# Minibinder variants against an HTH marR-type domain-containing protein from Bacillota

Target sequence: MQQNISKCDLRVGLLNIAMLVKKYPHKNQKDLAKELRFTEGAMSHAVKRLIQENILEQIPLESDMRYNRLEVTEKGEKFIRDYESCIHKVFKQIFIGFKDDELKELHTYLKRINSNLEKMSSKEIENL

Starting binder: QSVLYYLPKAIAGLAVLIYLKKKDEEEHGHGHEHEKKKLKRRAFETLRTSLKMFEMSFEIHLN

The two are predicted to dock like this:
């Protein structure tokens, strides 16, 4: 069931969501979906999967009637740490020869690209 | 599980957008406009979402 059934893309995306929940514990599911540009339906499916895998749990808050607050479980914390270690190992290999300043600049350029993509209207997308 | 998946996926989305633009230039006023718009939106969302995931993974590495 676990690794053999999960699609690589889906499982990595789910762990990134868990890391966002850990980083922004005060954001609700709607705000997290907005941050990732997921539809609310897509985020809901992802969150259900994370709850099923005991990576996240939901904590009711009176101010939001859907999924008021999400927390990372102890199992989720371990999975996040393992994932972070994997990221560090992979990025070390990819960026052999890069100086720290160069990596920071590249990250800044990547943020700029993503900002430009976020700002595109439906008309601009259609004219691509 | 690999962050390496997001960058190829973003490149794939970009490649589809480039293909659709070349096809528009070749099709001389005969477009399948609705299908092309649908494919453009899907490719753009693939590019945007995957590149955002790569950026987030990149930030993790820099931390």

All structures and changes in binding are computed, not measured.

## K9S/H61Y

The K9S/H61Y variant is predicted to engage the target more strongly than the starting binder does. In helix 1, S9 gives up a salt bridge to target D9. In helix 2, H61 hydrogen-bonded to target H88 and touched F91; the larger tyrosine lies against both and reaches K92 and F95. Broader aromatic contact may outweigh the lost polar bonds, though neither mutation is tested alone. This becomes the template.

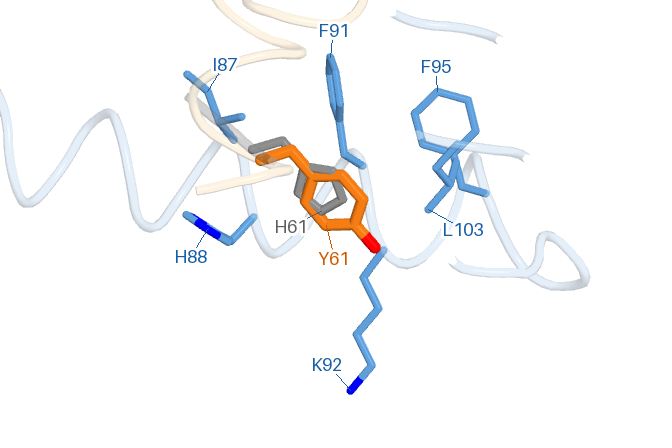
H61Y near target H88, F91, K92 and F95, with the old side chain gray, the new one orange and target residues blue. Dashes in these pictures mark polar contacts in a single prediction; the text follows the consensus of the predictions, so the two can differ.

## V3L/L62Q

V3L/L62Q binding outlook: likely negative. In the binder's N-terminal loop, L3 keeps target I87 and V90 but exchanges F91 for Y83 and C86. Q62 stays against target H107, adding hydrogen bonds to it and the L103 backbone. These may not repay the cost of shielding a polar amide from water. The template stands.

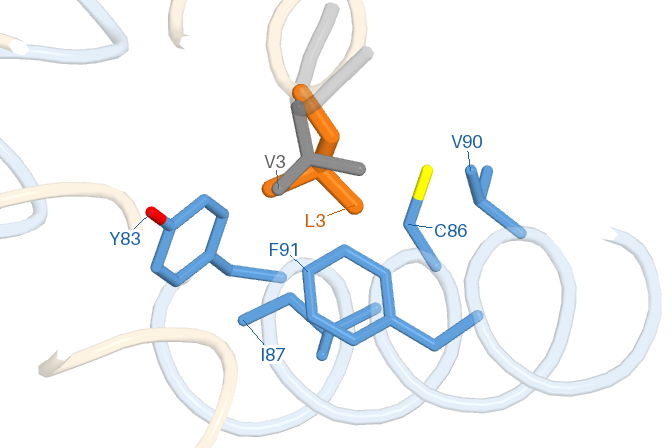
V3L with target Y83, C86, I87, V90 and F91.

## L17G/K37I

When it comes to L17G/K37I, predicted binding gets worse. Glycine removes the contact with target L128 and may loosen helix 1. Binder I37 still touches target E126, but offers that acid no complementary charge. Neither mutation is kept.

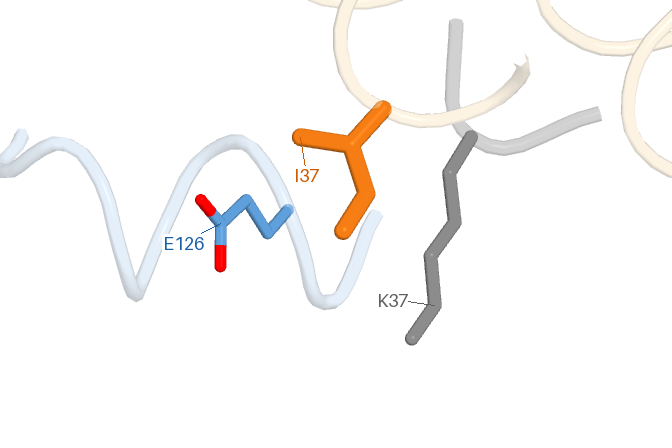
K37I beside target E126.

## S2V/Y6M

Looking at S2V/Y6M, the computed verdict is unfavorable, so the template stays. Binder position 2 shifts from target D9 to V12. M6 retains tyrosine's contact with V12 but loses its hydrogen bond to target Y83. That loss alone need not explain the decline.

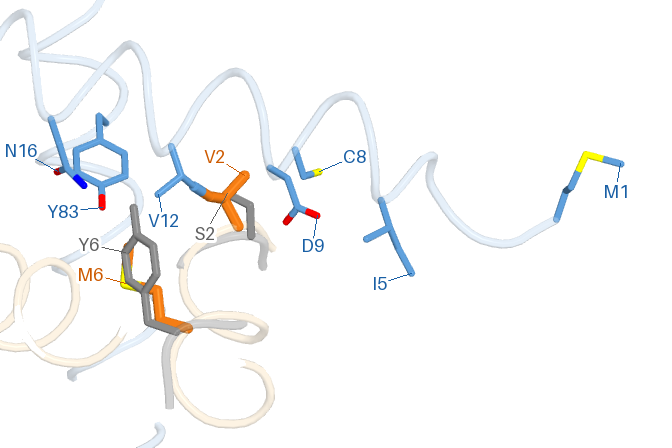
S2V and Y6M near target D9, V12 and Y83.

## F44L/L51I

The F44L/L51I variant is expected to hold the target less strongly than the template does. In helix 2, F44 spanned target L117, M120, I125 and L128, whereas leucine reaches only I125. I51 touches target L117 but loses a backbone hydrogen bond to N114. An underfilled hydrophobic patch is a plausible cause, and both mutations are dropped.

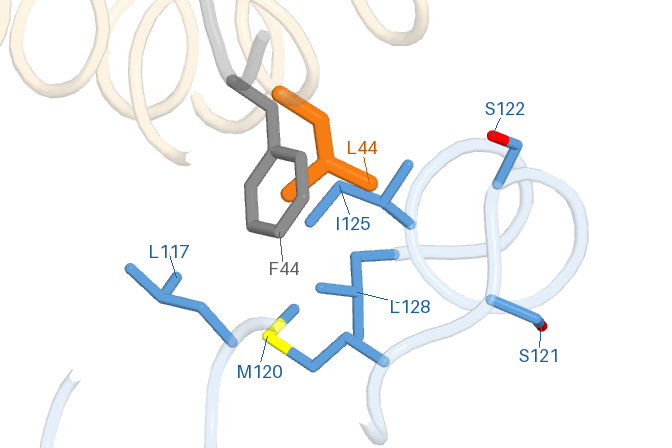
F44L among target L117, M120, I125 and L128.

## F44L/T49P

F44L/T49P binding outlook: likely strongly negative. Again, L44 retains only target I125. P49 touches target R37 and F38, where threonine had no consistent contact, but proline cannot donate a helical backbone hydrogen bond. Distortion of helix 2 probably compounds the smaller side chain at 44. The template is unchanged.

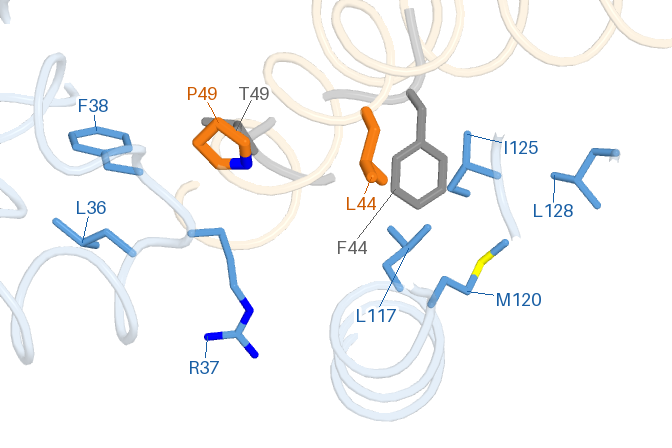
F44L and T49P with target R37, F38, L117, M120 and I125.

## S57A/L62F

With S57A/L62F, modelled binding stays about where it was. A57 meets target I87 and F91 just as serine did. F62 extends from target H107 to L103 and K104, while binder E59 loses its salt bridge to target K23. Gains and losses may cancel, and the pair is not adopted.

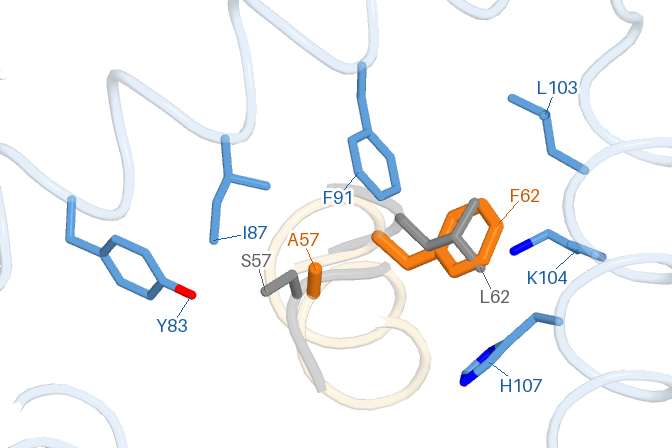
S57A and L62F near target I87, F91, L103, K104 and H107.

## L17F/E59D

For L17F/E59D, the predicted verdict is unfavorable. F17 touches target L128, as leucine did. The shorter D59 stays against target H107 but no longer pairs with K23. That bridge also vanished in S57A/L62F without a net penalty, so it is an incomplete explanation. The template stays.

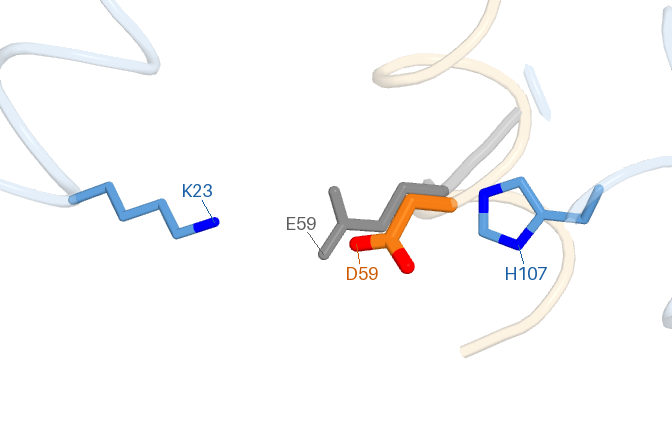
E59D with target K23 and H107.

## Y6N/M56K

The Y6N/M56K variant is predicted to engage the target about as strongly as the template does. N6 loses the hydrogen bond to target Y83 and only grazes V12. M56 rested against target N16, L20 and L36, while lysine merely brushes N16. New contacts from binder Q1 and L4 to target V12 and I5 may compensate. Neither mutation carries forward.

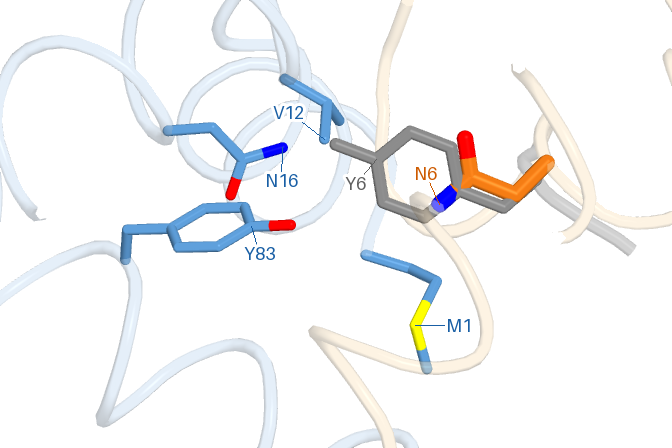
Y6N near target V12, N16 and Y83.

## R48M/E55D

R48M/E55D binding outlook: likely negative. M48 keeps target L117 and E118 and adds R37, but removes a positive charge beside E118. D55 retains target L110, loses K111, and hydrogen-bonds to H107 instead of N114. Shorter reach or the missing charge could be responsible. The template holds.

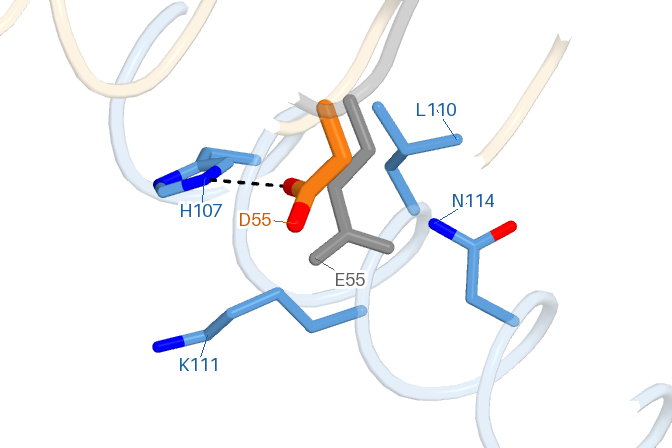
E55D with target H107, L110, K111 and N114.

## L51I/F58M

As for L51I/F58M, computed binding stays roughly level, and the template is retained. I51 loses the backbone hydrogen bond to target N114 and touches I113. M58 preserves phenylalanine's contacts with target F91, F95, L103, L106 and H107, and adds L110, suggesting that a flexible hydrophobic chain also fits here. The tolerance of L51I points toward F44L as the liability in F44L/L51I.

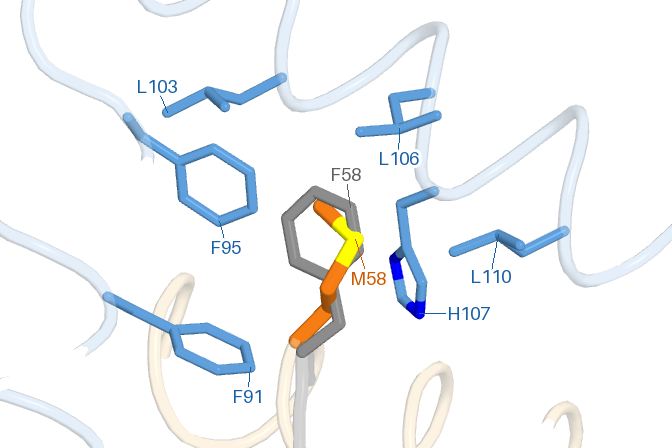
F58M among target F91, F95, L103, L106, H107 and L110.

## S2D/Y61F

Looking at S2D/Y61F, the modelled verdict is neutral. D2 moves from target D9 to V12. F61 keeps target F91, K92 and F95, exchanging H88 for L103, so the ring seems to matter more than tyrosine's hydroxyl. The template is unchanged.

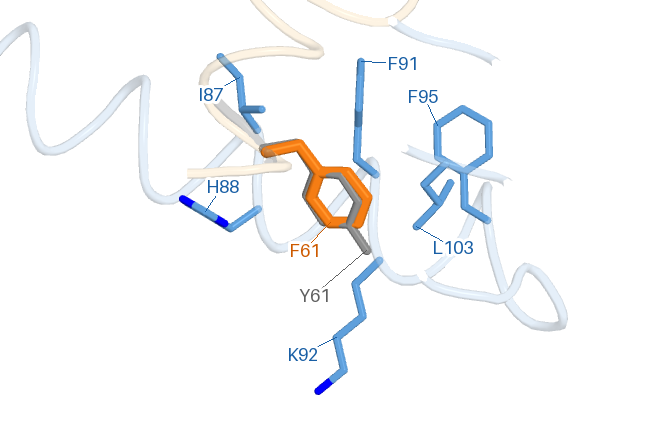
Y61F with target H88, F91, K92, F95 and L103.

## R48K/S57Q

The R48K/S57Q variant is expected to bind more strongly than the template does. K48 keeps its charge and target L117, while trading E118 for the like-charged R37. Q57 preserves serine's contacts with target I87 and F91 and hydrogen-bonds to Y83, replacing binder Y6 as its partner. Glutamine's reach may help, although the mutations' effects cannot be separated. Both enter the template.

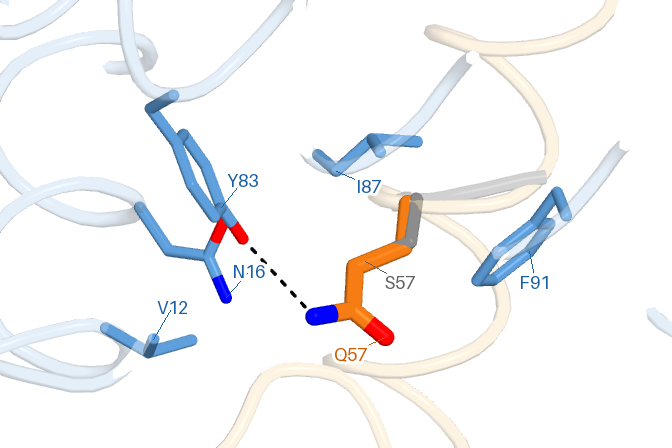
S57Q with target Y83, I87 and F91.

## K40V/F44V

K40V/F44V binding outlook: likely negative. K40 lay along target I125 and E126 and hydrogen-bonded to the backbone of E126 and L128; valine only touches L128. V44 keeps target I125 but loses M120. Shortening both side chains probably loosens the hold on the target's C-terminus, so neither is kept.

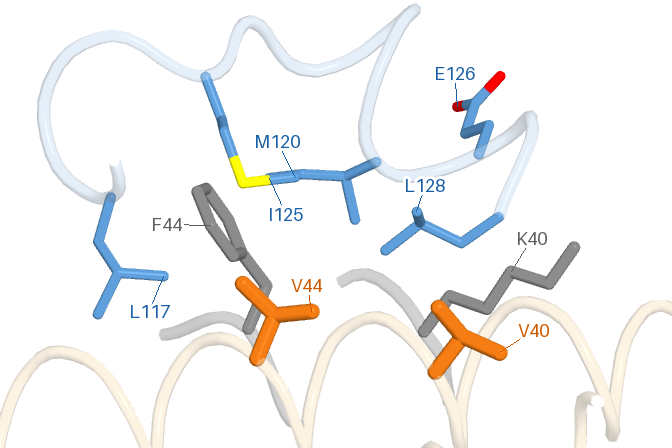
K40V and F44V near target M120, I125, E126 and L128.

## D24L/E55I

When it comes to D24L/E55I, predicted binding weakens. In helix 1, D24 only skimmed target L128, and leucine has no consistent partner. I55 touches target L110, K111 and N114, but cannot hydrogen-bond to N114 or offer K111 an opposite charge. The site may prefer a long acidic side chain. The template stands.

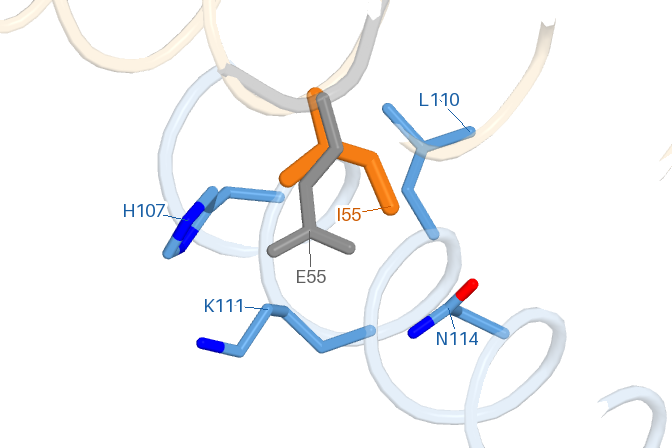
E55I with target L110, K111 and N114.

## Q1P/I60K

For Q1P/I60K, the computed verdict is strongly unfavorable. Binder position 1 has no lasting target contact either way. K60 stays near target M19 and E84 and forms a salt bridge with E84, but loses I87 and a backbone hydrogen bond to H88. Placing a charge in a partly hydrophobic site probably costs more than the bridge returns. The pair is discarded.

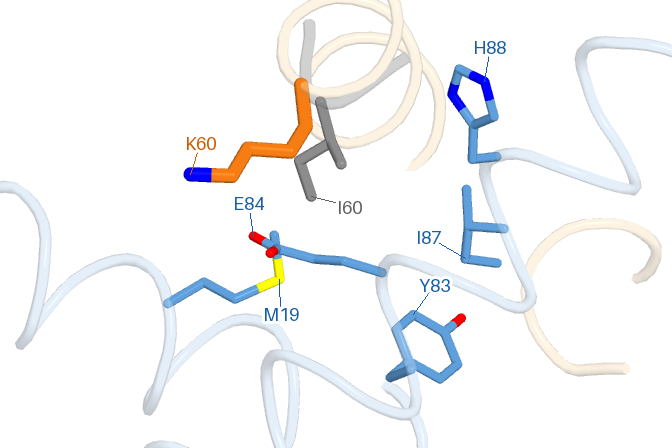
I60K with target M19, E84, I87 and H88.

## M53Q/M56F

The M53Q/M56F variant is predicted to engage the target more strongly than the template does. Like methionine, Q53 lies against target L36 and F38, but it also hydrogen-bonds to N16 and the L36 backbone. F56 keeps target N16, L20 and L36 and adds M19. A satisfied amide beside a broader hydrophobic surface plausibly explains the joint gain. Both mutations are kept.

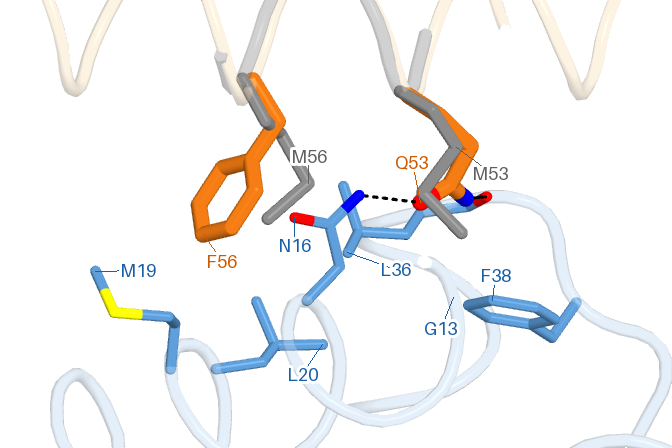
M53Q and M56F with target N16, M19, L20, L36 and F38.

## The resulting design

The best design carries K9S/R48K/M53Q/M56F/S57Q/H61Y. It is predicted to bind far better than the starting binder, with a confidently modelled interface.

Final binder: QSVLYYLPSAIAGLAVLIYLKKKDEEEHGHGHEHEKKKLKRRAFETLKTSLKQFEFQFEIYLN

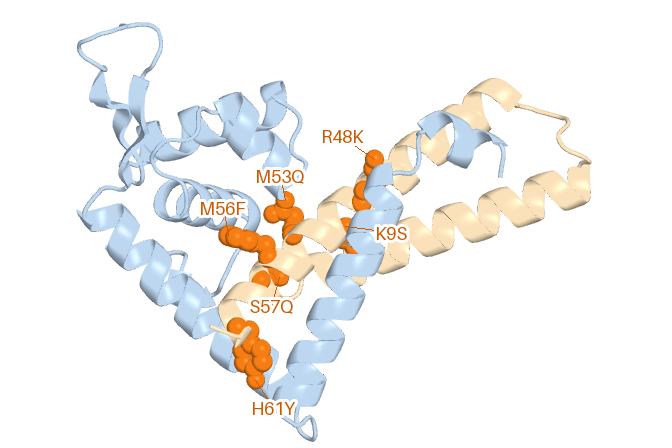
The final complex, with the target pale blue, the binder pale orange and side chains that differ from the start as orange spheres.

## What this target wants

The predictions favor an interface carried mainly by binder helix 2, though paired mutations leave individual contributions uncertain. Hydrophobic anchors include F44 against target L117, M120 and I125, and I60 against target M19 and I87. Around target F91 and F95, position 58 accepts phenylalanine or methionine, and position 61 tyrosine or phenylalanine. Binder V3, L4 and F54 cover adjoining hydrophobic surface, while F56 suits target M19, L20 and L36, although that position tolerates change.

Polar side chains are favored where they reach a partner: Q53 at target N16 and L36, Q57 at target Y83, E55 near target K111 and N114, and K37, K40 and R41 around target E126.

The predictions argue against shrinking binder position 44, shortening position 40 or 55, charging position 60, and putting proline or glycine at helical positions 49 and 17, respectively. A new hydrogen bond or salt bridge does not by itself improve predicted binding, especially when it replaces a hydrophobic side chain's fit.